# Changes to a minibinder against ribonuclease P protein component

The target was the ribonuclease P protein component.

Target sequence: MLPKKNRLTKKNDFDRVFKKGISVFDYILGIKILKNNLPDSRFGIIVSNKISKKANERNKIKRQIRECLKKINPKIILPIDCVIITLAPIKNSKFIEMEKTIKVVFNRLNNKIKIQ

Starting binder sequence: SFTREVQTVDFDDFTITFTFERKDNDDGTVTQREKNELVYKDGRRSIYYYEGTSPKNDGIFEFKKIE

Every binding outcome here was computed from predicted structures, and nothing was measured.

## The sheet face around target F18 and I46

In the predictions, V9R/N36E appeared to compromise binding severely compared with the starting design. Binder V9 had rested against target I46 and S48, and binder N36 against target F18. The mutant could not be placed reliably on the target. Charges beside these hydrophobic residues may have been costly, though neither change was tested alone.

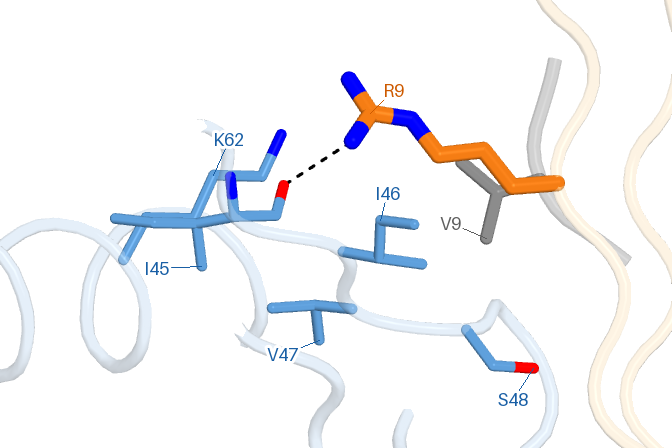
V9R, with the old side chain in gray, the new in orange, and target residues including I46, V47 and S48 in blue. Here and below, any dashes link polar atoms that lie close in one sampled model; the text follows the consensus of the predictions, so the two can differ.

The F18M/L38W pair seemed to hurt predicted binding. Binder F18 had met target F18, I46 and I85, while binder L38 lay along target helix residues K11, F14, D15 and F18. No dependable model of the complex emerged, perhaps because of the lost ring at 18, the added bulk at 38, or both.

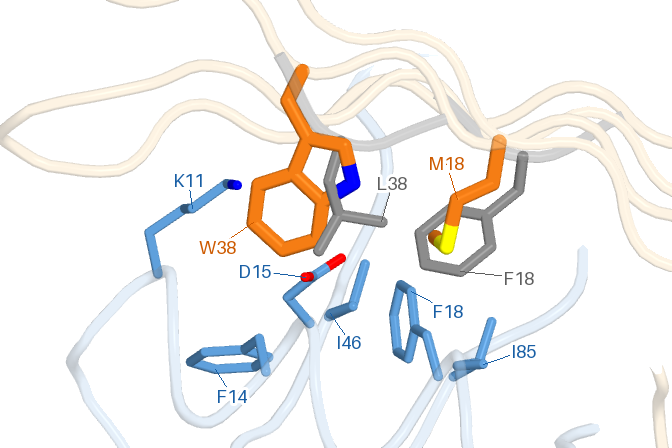
L38W and F18M among target K11, F14, D15, F18, I46 and I85.

E34D/Y48E, again compared with the starting design, was predicted to reduce affinity. Binder E34 had formed a salt bridge with target K32 and touched target F25. Binder Y48 had hydrogen-bonded to target D15 and leaned on target F18 and K19. The new contacts were uncertain, but a glutamate near target D15 could have been repelled.

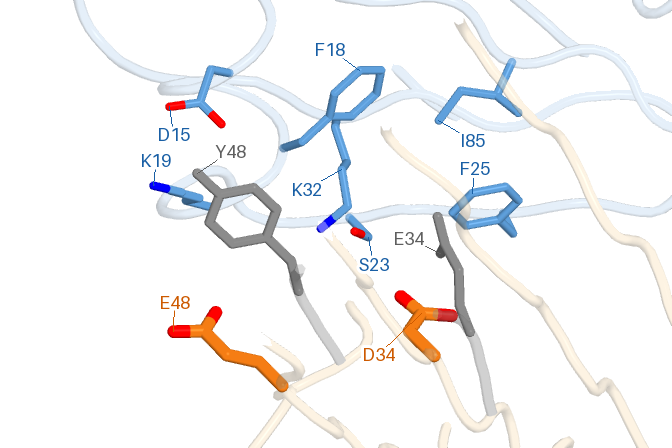
Y48E and E34D near target D15, F18, K19, F25 and K32.

## The edge strand and neighbouring sheet positions

Adding G59R/E62D was expected to make binding much tighter. On the binder's edge strand, D62 kept the salt bridges to target R108 and K112 and also settled against K112, while binder R59, in the preceding loop, only grazed target F25, D26 and Y27. Contacts shifted elsewhere too: target K11 gained a salt bridge from binder D13 but lost binder L38 and S46. The shorter acid may have fitted better, though its share could not be separated. Both changes were carried forward.

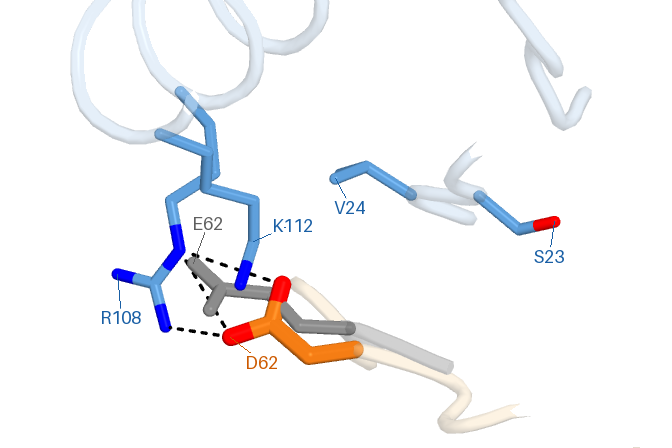
E62D beside target S23, V24, R108 and K112.

After I16W/F20A, modelled binding deteriorated sharply from the new best design. Binder I16 had touched target F14 and F18, whereas tryptophan reached target F18, I46 and I85. Alanine gave up binder F20's hold on target F25 and L87, and binder Q7 lost its hydrogen bond to target S48. Crowding at one site or a gap at the other could explain the result.

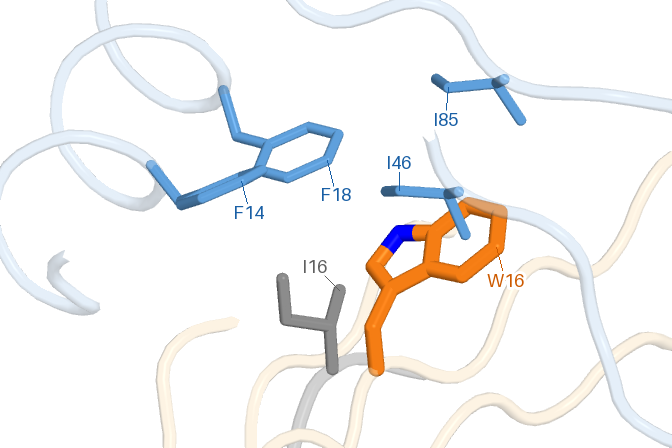
I16W among target F14, F18, I46 and I85.

By computation, V6D/F63W appeared to compromise binding badly. Binder D6 made a backbone hydrogen bond to target K50. Binder W63 kept its backbone pairing with target S23 and extended its packing from target F25 to S23 and V24. However, binder D13 lost target K11 and binder L38 lost target F14, suggesting that local gains disturbed the wider fit.

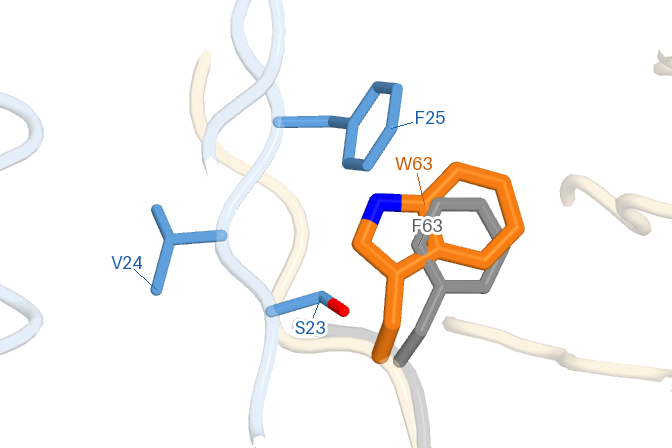
F63W beside target S23, V24 and F25.

The I60T change seemed to hurt modelled binding. The loop isoleucine had nestled against target D26, V104 and R108, but threonine touched target V24 instead. The smaller, more polar side chain probably covered this patch of the target helix less well.

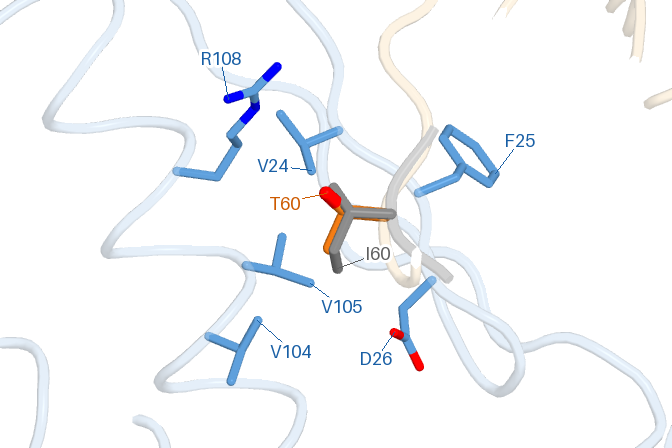
I60T with target V24, D26, V104 and R108.

F61V/F63L, compared with the best design so far, was predicted to reduce affinity greatly. Binder F61 and F63 had paired backbone to backbone with target F25 and S23, respectively, and the F63 ring had met target F25. The mutant had no convincing bound position. Valine and leucine can make the same backbone bonds, so one or both rings may have helped seat the strand.

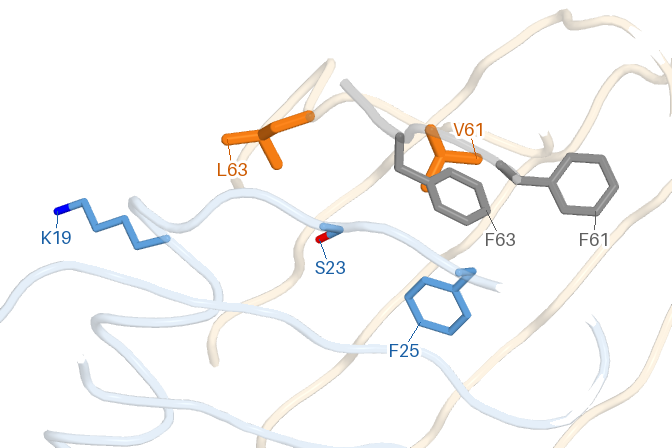
F61V and F63L laid onto the earlier design's pose, near target K19, S23 and F25.

## Positions facing target D15, F25 and K32

Adding T8L/Y48L was expected to make binding much weaker. Binder T8 had only brushed target S48, whereas binder Y48 had engaged target D15, F18 and K19. The mutant's placement was unreliable, but leucine could not have supplied the tyrosine's hydrogen bond to target D15.

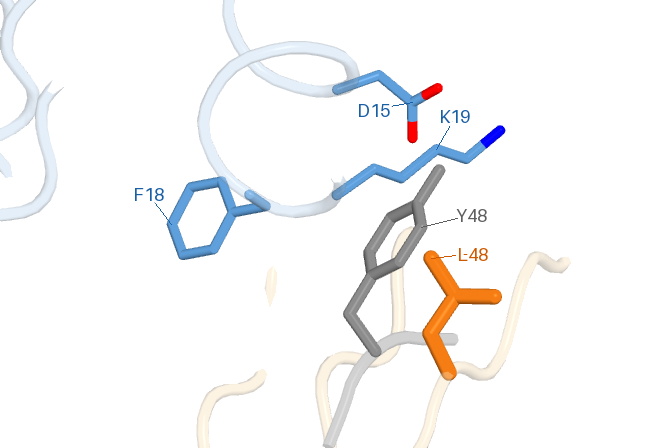
Y48L beside target D15, F18 and K19.

Predicted binding after Y48M alone also deteriorated steeply, again without a trustworthy complex. This isolated the importance of binder Y48. Glutamate, leucine and methionine all lack its ring and hydroxyl, a combination that probably let it cover target F18 and K19 while bonding to target D15.

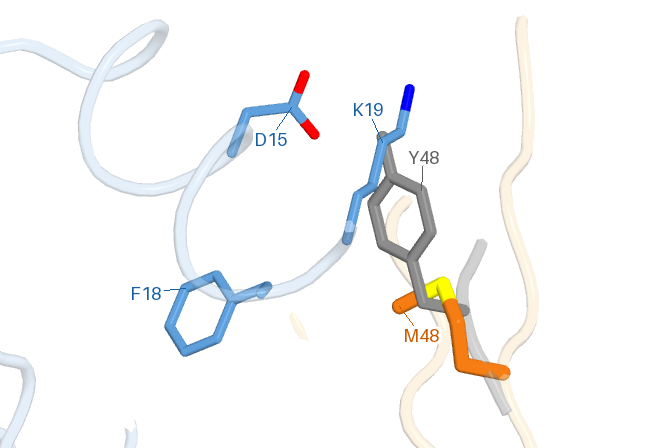
Y48M beside target D15, F18 and K19.

In the predictions, E34R/F63Y appeared to be neutral, and it was not kept. Both new side chains still touched target F25. The salt bridge to target K32 and the backbone bond to target S23 disappeared, as did binder F20's packing. The contacts did not explain why these losses were tolerated.

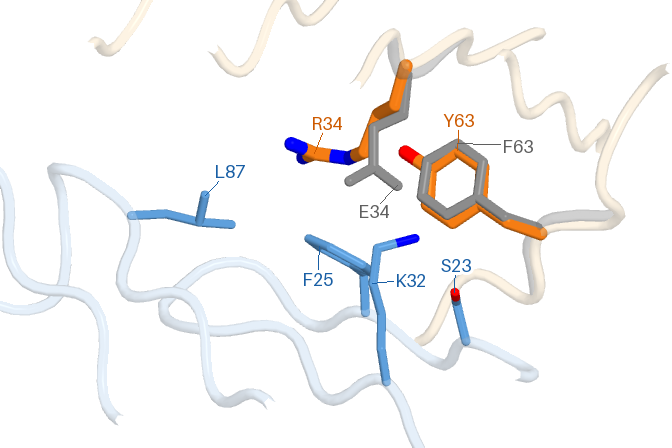
F63Y and E34R near target S23, F25, K32 and L87.

The E34Q change seemed to help computed binding and was carried forward with G59R/E62D. Glutamine stayed against target F25 and replaced the salt bridge to target K32 with a hydrogen bond, while binder E5 gained contact with target K50. A neutral amide may be easier than a carboxylate to bury beside an aromatic ring.

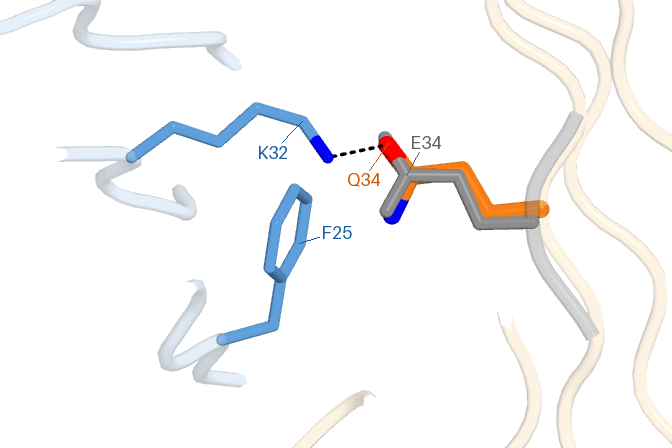
E34Q with target F25 and K32.

## The rim and outlying positions

S54Y, compared with the updated best design, was predicted to reduce affinity. Neither serine nor tyrosine at this position on the binder's fourth strand touched the target consistently, so the contacts offered no explanation.

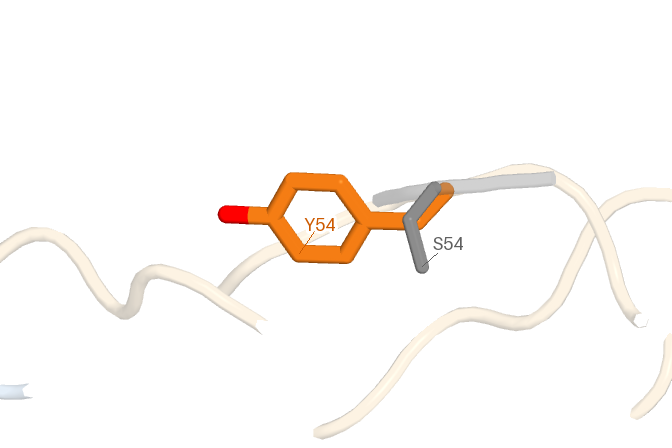
S54Y, with no target residue close enough to be drawn.

Adding F2W/E5D was expected to leave binding about the same, and neither change was kept. Binder position 2 made no lasting target contact with either ring. At binder position 5, packing against target K50 became a salt bridge, with no evident net benefit from the pair.

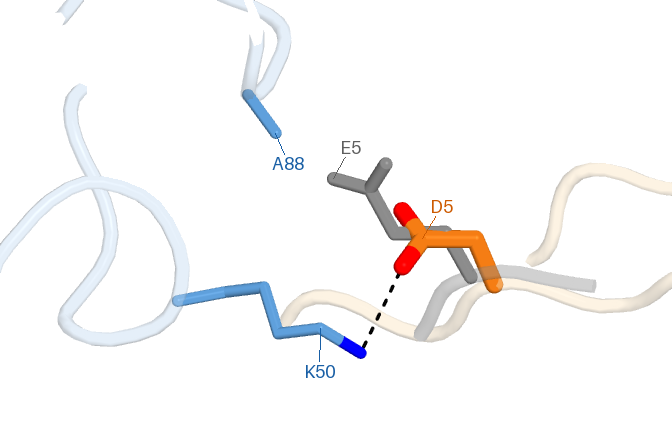
E5D near target K50 and A88.

Modelled binding after Y50F remained comparable, so the tyrosine stayed. Removing its hydroxyl ended a hydrogen bond to the backbone of target F18 and left the ring skimming target F18, S23 and K32. That bond may have mattered little, or a new contact between binder R59 and target D26 may have offset it.

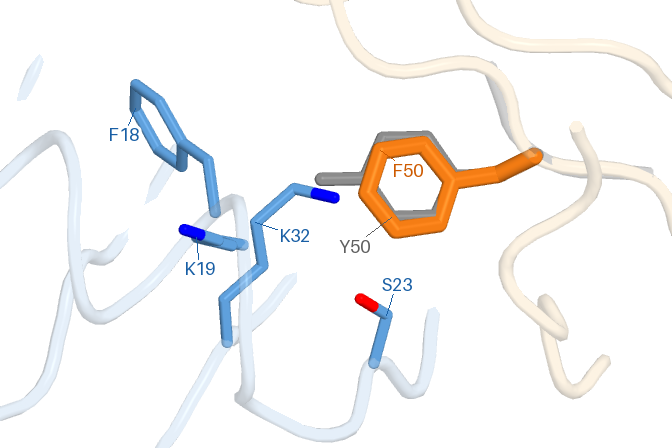
Y50F near target F18, K19, S23 and K32.

## Around the target's lysines and R108

By computation, Q34I/K65I appeared to compromise binding severely. Binder I34 still met target F25 but could not hydrogen-bond to target K32, and binder I65 largely lost the lysine's contact with target K19. Binder F11 and N36 also came away from target I46 and F18, respectively. Either change could have been responsible.

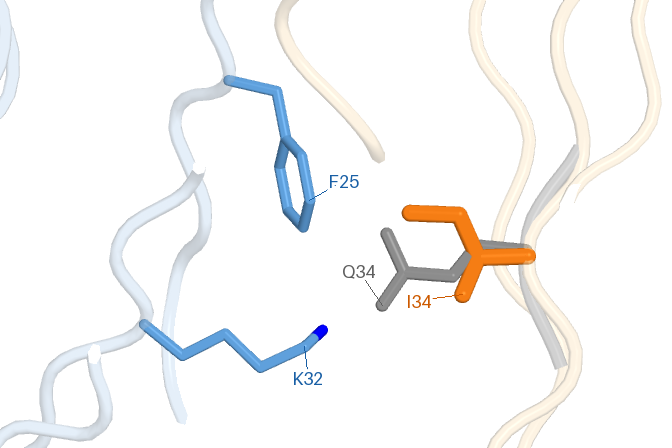
Q34I with target F25 and K32.

The F14L/R44K pair seemed to hurt predicted binding greatly. Binder F14 had lain against target K10, K11 and F14, but leucine scarcely reached the latter two. Binder R44 had only a glancing contact with target K11 to lose, and binder Q7's hydrogen bond to target S48 also went. The missing ring was the likelier cause, though it was not isolated.

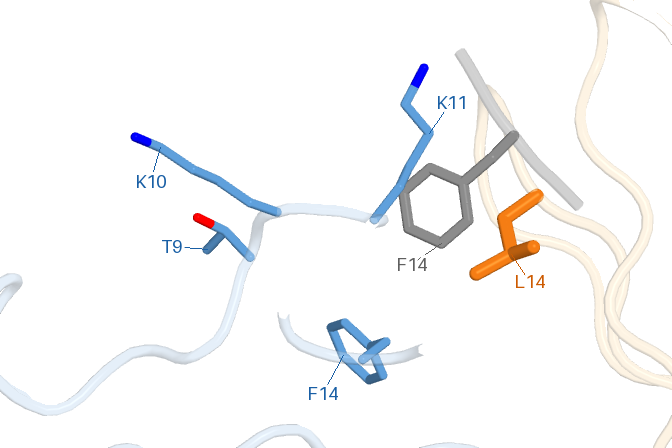
F14L beside target T9, K10, K11 and F14.

I60D, compared with the best design so far, was predicted to reduce affinity sharply. Aspartate formed a salt bridge with target R108 but gave up target D26 and V104. Meanwhile, binder D62 lost its own bridge to target R108, and binder F63 lost its backbone bond to target S23. Together with I60T, this suggested a need for hydrophobic bulk here.

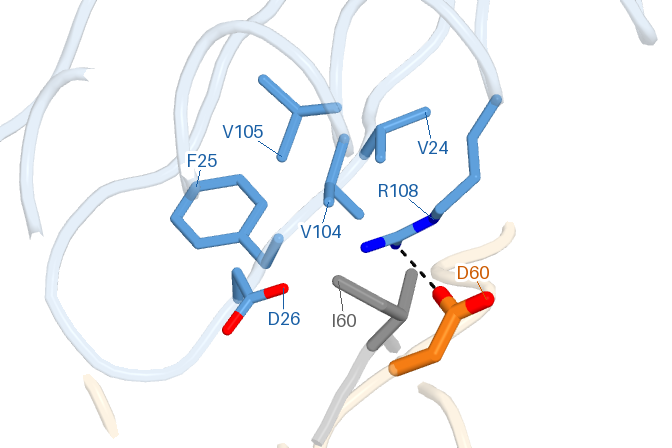
I60D with target V24, D26, V104 and R108.

## The whole interface

The best design overall carried E34Q/G59R/E62D and was predicted to bind far better than the start, with a confidently modelled interface.

Final binder sequence: SFTREVQTVDFDDFTITFTFERKDNDDGTVTQRQKNELVYKDGRRSIYYYEGTSPKNDRIFDFKKIE

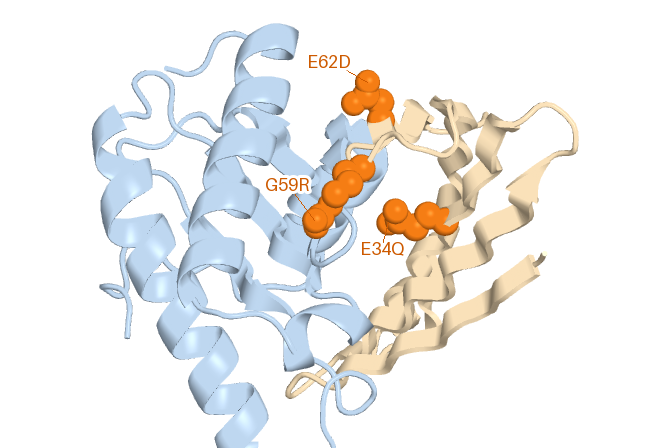
The final complex, with the target pale blue, the binder pale orange, and side chains that differ from the start as orange spheres.

The predictions favor a hydrophobic sheet face, here binder V9, F11, F14, I16, F18, F20 and L38, over target F14, F18, F25, I46, I85 and L87. Mutants that charged, shrank or enlarged residues on this face all fared worse, although each carried two changes. Beside it, they favor tyrosine at binder position 48 for target D15, F18 and K19, and glutamine at position 34 for target F25 and K32.

Along the edge, they favor backbone pairing with target S23 and F25, probably with phenylalanine-sized rings at binder positions 61 and 63, and hydrophobic I60 against target V104. Binder R59 and D62 are favored as a pair: in the final model, R59 formed a salt bridge with target D26 and rested on target Y27, while D62 bridged target R108 and K112.

The hydroxyl of binder Y50 appears dispensable. The predictions argue against small polar residues at binder position 60, tyrosine at 54, giving up the tyrosine at 48, and new contacts that come at the expense of existing ones.